# Side chains at the interface of a nanobody and ThiS

The target is the thiamine biosynthesis protein ThiS from Bacillales: MKITVNGNGLEVQEDIKHIKGLIDFLGLEDKPLIVEHNQQILQKEAHEKAVLESGDKVEIVHFVGGG

The starting binder is a 126-residue nanobody (VHH): EVQLVESGGGLVQPGGSLRLSCAASGRTDSIIAMAWFRQAPGQEREFVAGIAVVIDYELYADSVRGRFTNSRDNSKNTLYLQMNSLRAEDTAVYYCAAIVKLRRGSYDDPREYDYWGQGTLVTVSS

Structure prediction before any mutation:
Amino acid sequence: MKITVNGNGLEVQEDIKHIKGLIDFLGLEDKPLIVEHNQQILQKEAHEKAVLESGDKVEIVHFVGGG
Amino acid sequence: EVQLVESGGGLVQPGGSLRLSCAASGRTDSIIAMAWFRQAPGQEREFVAGIAVVIDYELYADSVRGRFTNSRDNSKNTLYLQMNSLRAEDTAVYYCAAIVKLRRGSYDDPREYDYWGQGTLVTVSS
């Protein structure tokens, strides 16, 4: 399926079903991430339940300071 | 809209402790993150400590790590800053700030924050 992540097109395998799977695919699984899925800010617990579909828009922001 | 009101500033001796409060009101369910910034005279506003409320994750500036602790009372929409082992260089006006619009910038950048409180003065002096 094809989705948009941070404004960029991304082809993901069909077995990636949820936002959590996308995070793991991107190698971000241990980072403090704020996720907006189709303009909805997700609580931490929703990462495992929010379903990905083709055409979805995802914003992923790493909660860090520059120093 | 969101309103932020800081309290708890005052005069304290070096090595002492102080607890700041930031009461949030208005559309508090829209808050993504909250933070404390501080500004000493003649200096730019600098990041102190923050919390991404939607994921319960805390971030601290290196200069305060281990001495300052954020906490929250969700039922009262109040962010606290417990400041321990205070030093003269901690003297500043402390500001509470909130993000309600997700941006791809750095969370220690004051330009990323949508709402600000009035500030509360902390003076660390003998």
């Amino acid at each position: 399926m094809k989705i948009t992540v941070n404004g960029n097109g991304l082809e993901v395998q069909e077995d990636i079903k949820h936002i959590k799977g996308l995070i793991d695919f991107l190698g971000l699984e241990d980072k403090p991430l704020i996720v907006e899925h189709n303009q909805q800010i997700l609580q931490k617990e929703a990462h495992e339940k929010a379903v990905l579909e083709s055409g979805d828009k995802v914003e992923i922001v790493h909660f860090v300071g520059g120093g | 809209e969101v309103q932020l009101v800081e309290s708890g500033g005052g005069l304290v001796q070096p090595g002492g402790s102080l607890r700041l409060s930031c009461a949030a009101s208005g559309r508090t369910d829209s808050i993504i993150a909250m933070a404390w910034f501080r500004q000493a005279p003649g200096q730019e506003r600098e990041f102190v400590a923050g919390i991404a409320v939607v994921i319960d994750y805390e971030l601290y500036a290196d200069s305060v790590r281990g001495r300052f602790t954020n906490s929250r009372d969700n039922s009262k929409n109040t962010l606290y800053l417990q400041m321990n082992s205070l030093r003269a260089e901690d003297t500043a006006v402390y500001y509470c700030a909130a993000i309600v619009k997700l941006r791809r910038g750095s969370y220690d950048d004051p330009r990323e924050y949508d709402y600000w409180g009035q500030g509360t003065l902390v003076t660390v002096s003998s």

The site on ThiS includes the hydrophobic strand residues L33, I34 and V61, the loop residues P32 and I41, polar N6, charged K44 and E59, and the tail from F63 to G67. Residues are numbered sequentially along each chain, not by an antibody scheme. Each variant is made from the best design so far, called the template, and compared with it.

All structures and outcomes here are computed, and none has been checked by experiment.

## 1. I55R

What does I55R do to predicted affinity for the target?

It reduces it sharply, and the template stays. In CDR2, I55 rests against target P32, L33 and K44, whereas the arginine variant cannot be docked reliably. A long, positive side chain probably suits neither the nonpolar surface nor the neighboring lysine.

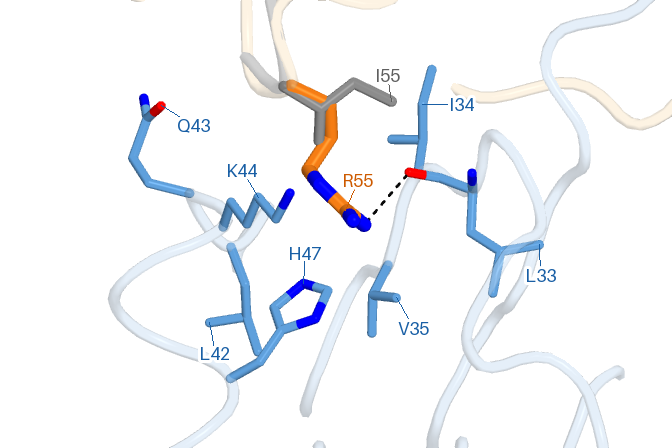
I55R near target L33, I34 and K44, with the old side chain gray, the new one orange and target residues blue. Here and below, any dashes link polar atoms that lie close in one sampled model; a bond that most other predictions lack is treated as absent in the text.

## 2. E112F

Is a colleague right to think that E112F is predicted to bind more poorly than the template?

No, it is predicted to bind more strongly, and it becomes the template. Neither glutamate nor phenylalanine at this CDR3 position keeps a lasting contact with ThiS, so the contacts do not explain the gain.

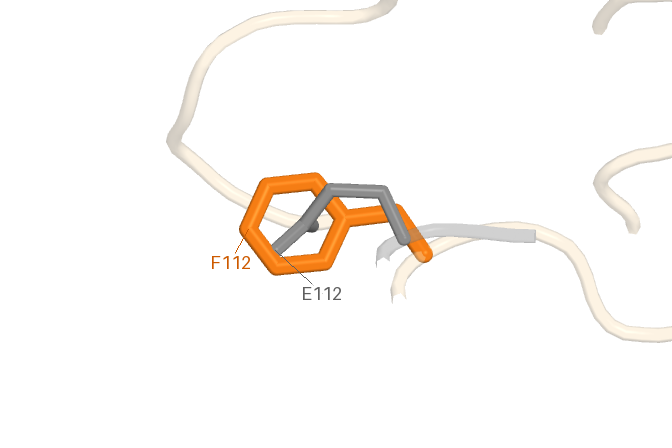
E112F, with no target residue near enough to draw.

## 3. A52I

Say whether A52I raises predicted binding.

It doesn't; it lowers it greatly and is dropped. The methyl group of A52, in CDR2, fits against target I34 and F63. With isoleucine, no dependable binding arrangement emerges. The change keeps the hydrophobic character but adds branched bulk, which suggests that space here is tight.

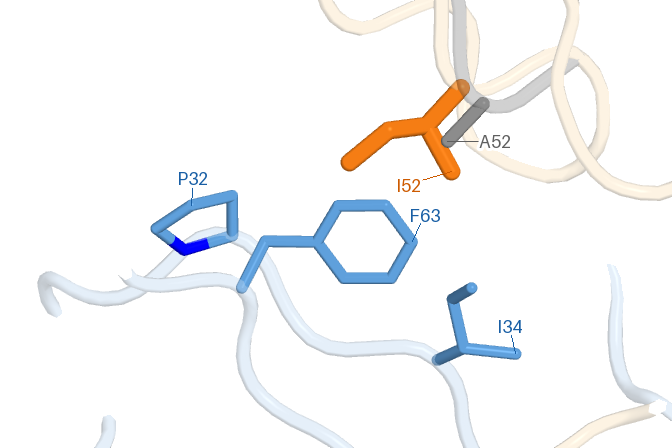
A52I beside target P32, I34 and F63.

## 4. Y107L

Is the modelled effect of Y107L on affinity enhancing, neutral or detrimental?

Strongly detrimental, so tyrosine stays. Y107, in CDR3, lies against target V61 and F63 and makes a backbone-to-backbone hydrogen bond with V64. The leucine variant's placement on ThiS is uncertain. Leucine is hydrophobic too, but probably cannot replace the broad, flat face of a ring.

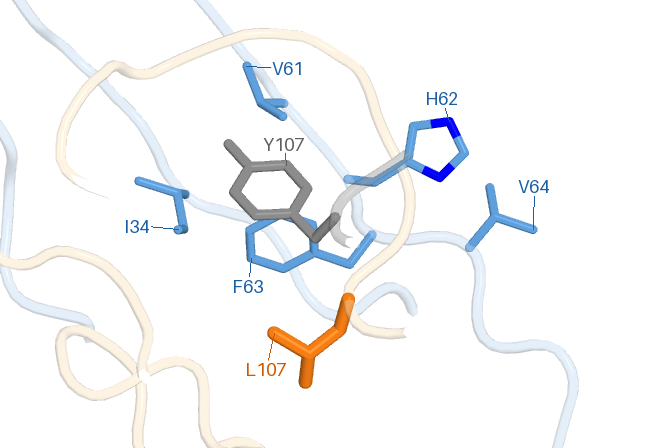
Y107L with target I34, V61, F63 and V64.

## 5. G50R

Is the G50R variant expected to keep, gain or lose binding?

It is likely to lose a great deal and is discarded. G50, in CDR2, has no persistent target contact, yet arginine leaves the complex without a trustworthy model. No lost contact accounts for this; a large, charged side chain may crowd the space near target F63 and V64.

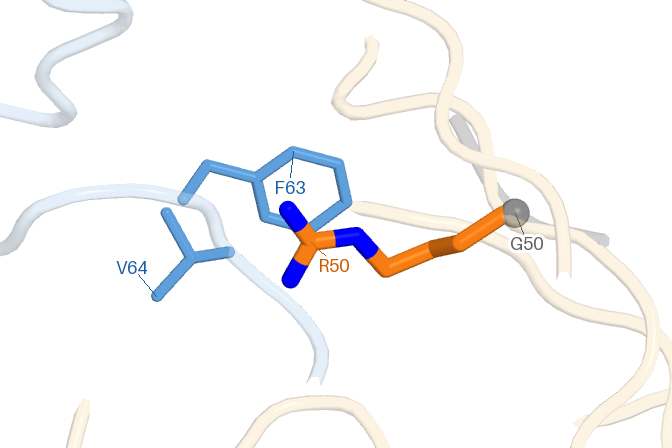
G50R laid onto the earlier design's pose, near target F63 and V64.

## 6. R104E

How does R104E affect predicted affinity?

It reduces it, and arginine stays. R104, in CDR3, leans on target N6, hydrogen-bonds to its backbone and forms a salt bridge with E59. Glutamate only grazes N6, I60 and V61. Binder S106 gains a hydrogen bond to the backbone of target G67, but this apparently cannot offset losing the arginine's interactions and placing a negative charge near E59.

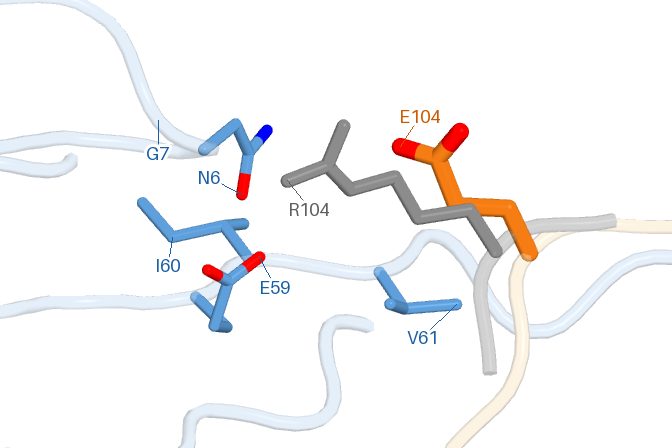
R104E among target N6, E59, I60 and V61.

## 7. I32T

Is it true, as a colleague suggests, that I32T is predicted to bind more poorly than the template?

Yes, far more poorly, and it is not kept. I32, in CDR1, spans target I34 and I41; threonine reaches only I34. Binder L102 picks up a contact with target E36, without rescuing the variant. Threonine is shorter and carries a hydroxyl, and both features probably count against it on this nonpolar patch.

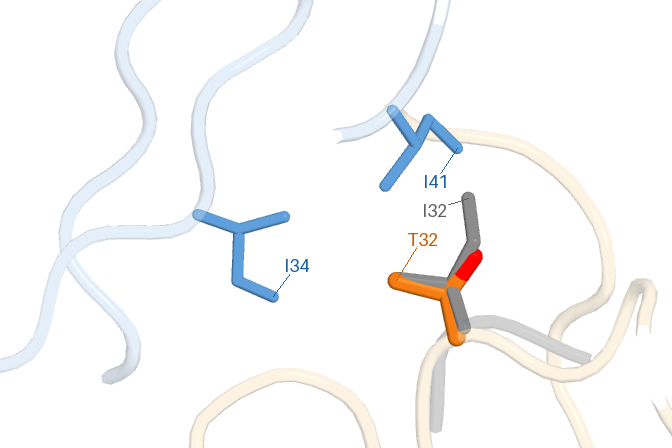
I32T facing target I34 and I41.

## 8. R104G

Say whether R104G improves computed binding.

It doesn't; it lowers it severely, so the template stands. The salt bridge to target E59 and the interactions with N6 vanish, leaving a faint touch on V61. Glycine costs more than glutamate did, so charge is unlikely to be the whole story. Having a side chain may also help to cover the target or steady CDR3.

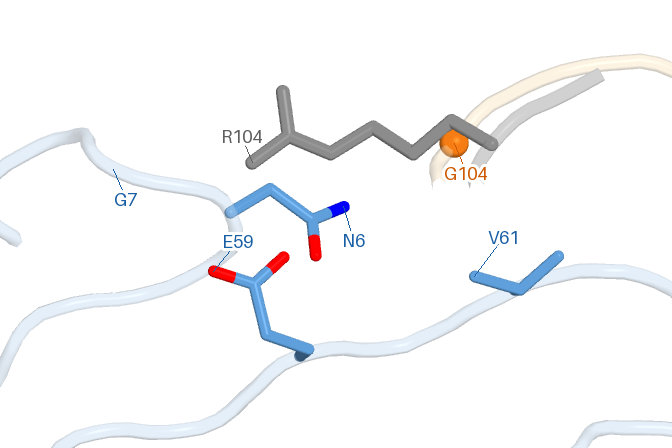
R104G with target N6, G7, E59 and V61.

## 9. A52W

Classify the predicted effect of A52W on affinity: enhancing, neutral or detrimental?

Highly detrimental, and alanine remains. Where alanine nestles against target I34 and F63, tryptophan yields no convincing complex. Together with A52I, this points to a space too small for bulky side chains, whether aliphatic or aromatic.

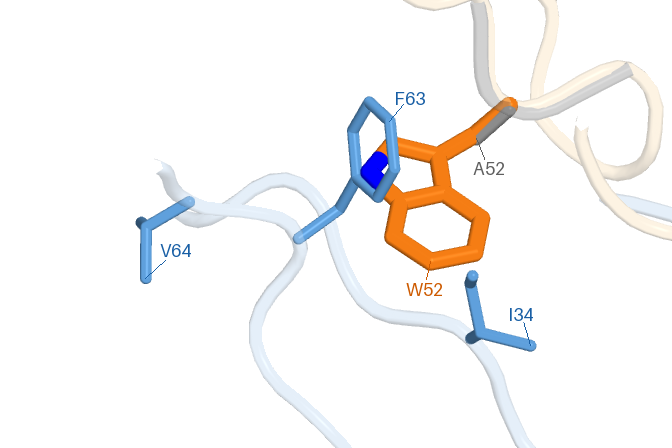
A52W overlaid on the earlier design's pose, beside target I34, F63 and V64.

## 10. I51L

Should the I51L variant be expected to keep, gain or lose binding?

It is likely to keep about the same binding, and the template is unchanged. Both residues at this CDR2 position merely brush target F63. Neighboring A52 loses its contact with target I34, at no evident cost. A swap between similar side chains seems tolerable at such a marginal contact.

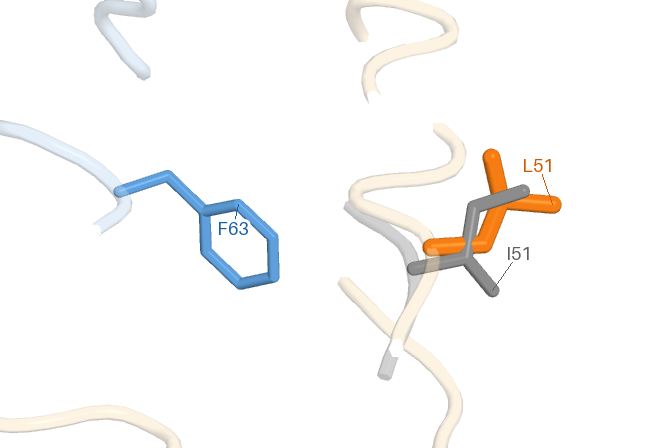
I51L near target F63.

## 11. S106Y

What happens to predicted affinity with S106Y?

It rises, and this variant becomes the template. Serine in this CDR3 position only skims target V64, G65 and G66, while tyrosine settles against that whole stretch. Glycines leave their backbone exposed, and a flat ring can lie along it. The added packing is a plausible source of the gain.

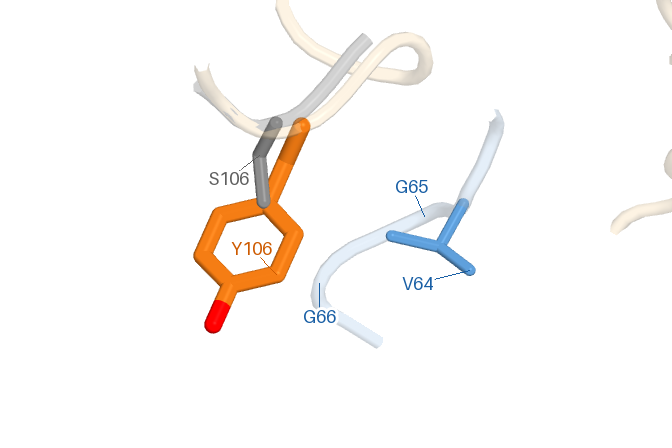
S106Y alongside target V64, G65 and G66.

## 12. E58S

A colleague expects E58S to bind more poorly than the template. Does the prediction agree?

No, predicted binding is stronger, and E58S is carried forward with E112F and S106Y. This CDR2 position makes no regular target contact before or after, so the cause is unclear. Like E112F, the change removes a negative charge, but a role for charge remains a guess.

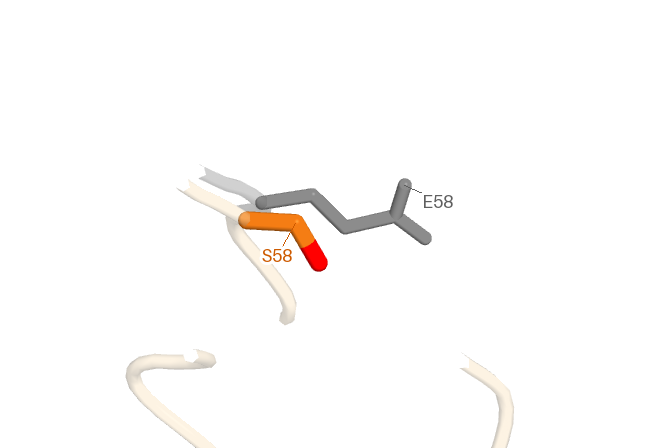
E58S, with no target residue within drawing range.

## 13. G105D

Say whether G105D strengthens modelled binding.

It doesn't; it weakens it, so glycine stays. Either residue at this CDR3 position makes only glancing contact with target H62 and V64, and the variant even adds a contact between binder R104 and target V61. The contacts thus offer little explanation. The loop may need glycine's flexibility, or the added charge may be unwelcome.

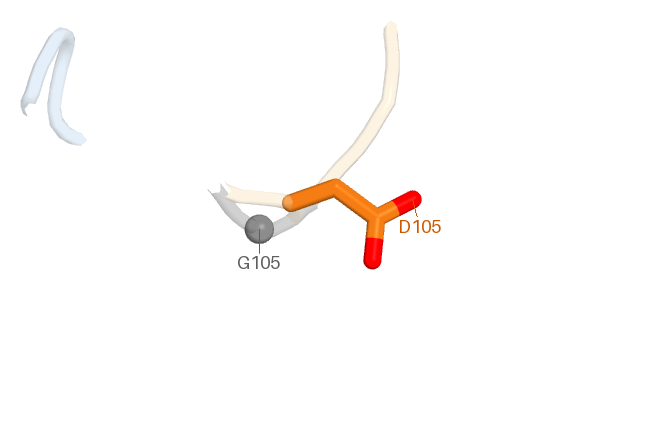
G105D, shown without target residues because none is close enough.

## 14. Y107F

Would you class the predicted effect of Y107F as enhancing, neutral or detrimental?

Neutral, and the template keeps tyrosine. Phenylalanine preserves the packing with target V61 and F63 and the backbone hydrogen bond with V64, and also reaches I34. Set beside Y107L, this suggests that the aromatic ring matters and the hydroxyl is dispensable.

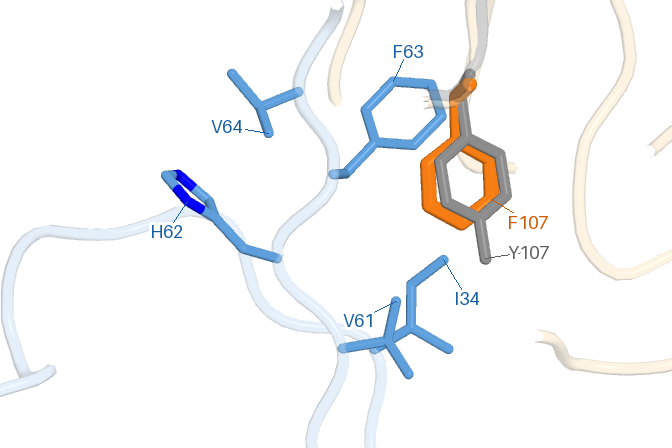
Y107F with target I34, V61, F63 and V64.

## 15. L59N

Is the L59N variant expected to keep, gain or lose its hold on the target?

It is likely to lose much of it, and the change is dropped. L59, in CDR2, covers target F63 and V64; asparagine retains only F63. Although similar in size to leucine, it ends in a polar amide, probably a poor partner for these hydrophobic side chains.

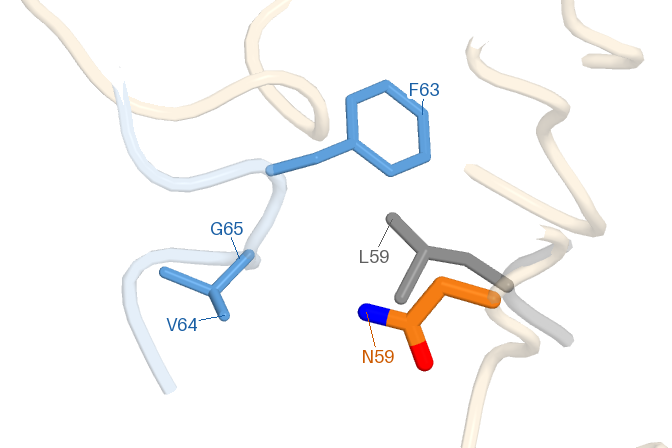
L59N next to target F63, V64 and G65.

## 16. I32V

What does I32V do to computed affinity?

It reduces it, so isoleucine stays. Valine, like threonine, keeps target I34 but misses I41. Elsewhere, binder V54 trades target I34 for Q43, L102 loses I41, and R104 loses its hydrogen bond to N6. Isoleucine's extra reach seems to help seat the wider interface. The penalty is milder than for I32T on an earlier template, consistent with polarity adding a further cost.

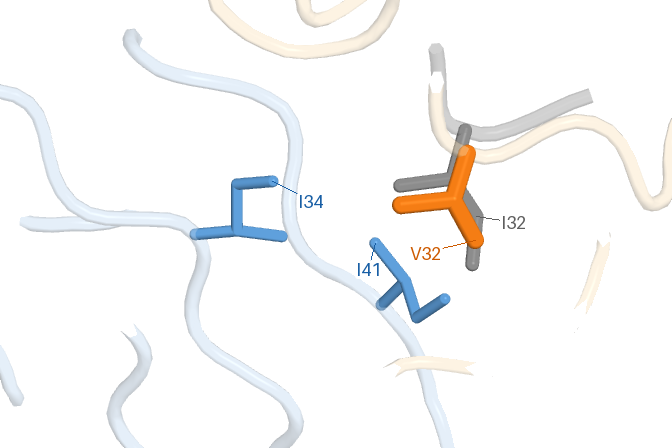
I32V facing target I34 and I41.

## 17. Y107D

Is a colleague correct that Y107D is predicted to bind more poorly than the template?

Yes, by a wide margin, and it is set aside. Aspartate still touches target F63 and hydrogen-bonds to the backbone of V64, but loses V61. Binder Y106 also slips off target V64 and G65. A short, charged group apparently can neither cover the hydrophobic strand nor support the neighboring ring.

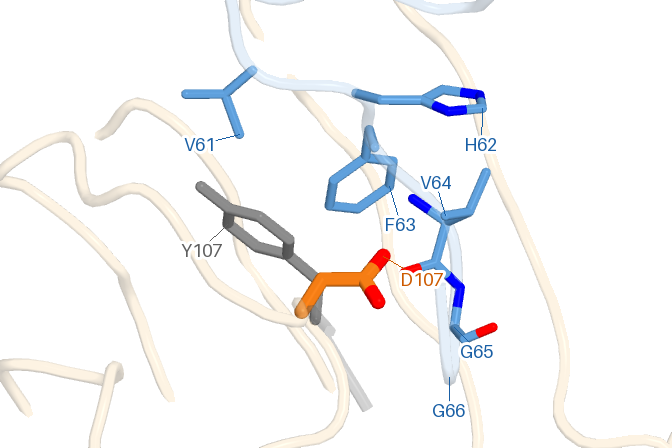
Y107D beside the target stretch from V61 to G66.

## 18. Y107R

Say whether Y107R raises predicted binding.

It doesn't; it lowers it steeply, and the template stands. Arginine keeps the contact with target F63 and the backbone hydrogen bond with V64, but gives up V61. That hydrogen bond is evidently not enough: of the side chains tried here, only the aromatic ones sustain predicted binding.

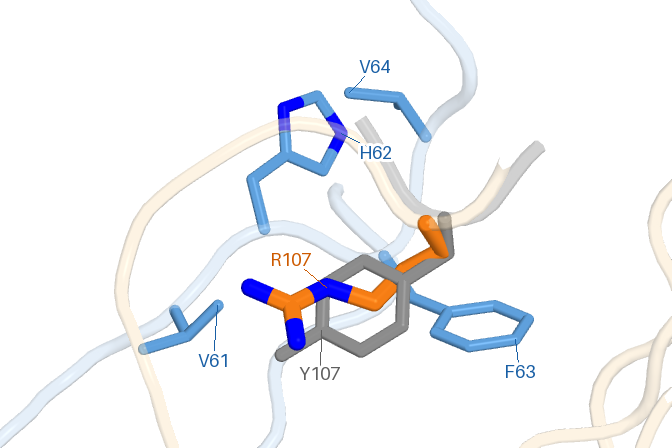
Y107R with target V61, H62, F63 and V64.

## The resulting design

The best design overall is E58S/S106Y/E112F: EVQLVESGGGLVQPGGSLRLSCAASGRTDSIIAMAWFRQAPGQEREFVAGIAVVIDYSLYADSVRGRFTNSRDNSKNTLYLQMNSLRAEDTAVYYCAAIVKLRRGYYDDPRFYDYWGQGTLVTVSS

It is predicted to bind far better than the starting nanobody, with moderate confidence in the modelled interface. The original contacts remain, Y106 lies along the target's tail, and binder D108 hydrogen-bonds to the backbone of target G67 as well as G66.

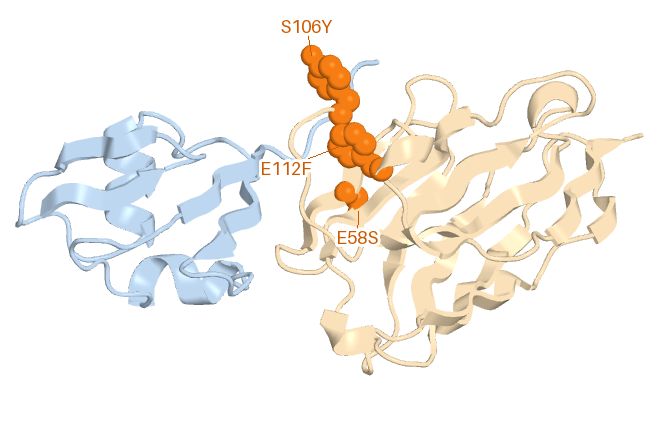
The final complex, with the target pale blue, the binder pale orange and side chains that differ from the start as orange spheres.

## What ThiS wants from a binder

The predictions favor closely fitted hydrophobic side chains over target I34, I41, V61, F63 and V64. On the binder, that means isoleucine at 32 to reach I41, small alanine at 52, leucine at 59, and tyrosine or phenylalanine at 107. Isoleucine at 55 suits the surface around target P32 and L33. Binder V54, Y57, L102 and D108 also contribute contacts, but their preferences are untested.

At the edges, the models favor arginine at binder 104 for target N6 and E59, and tyrosine at 106 along the glycine-rich tail. They also prefer serine at 58 and phenylalanine at 112 to glutamate, for reasons the contacts do not reveal.

The predictions argue against bulk at binder 50 and 52, shorter side chains at 32, a nonaromatic residue at 107, and replacing R104 with glutamate or glycine. They also disfavor aspartate in place of G105, and polar or charged groups at 32, 55, 59 and 107, where the binder meets the target's nonpolar surface.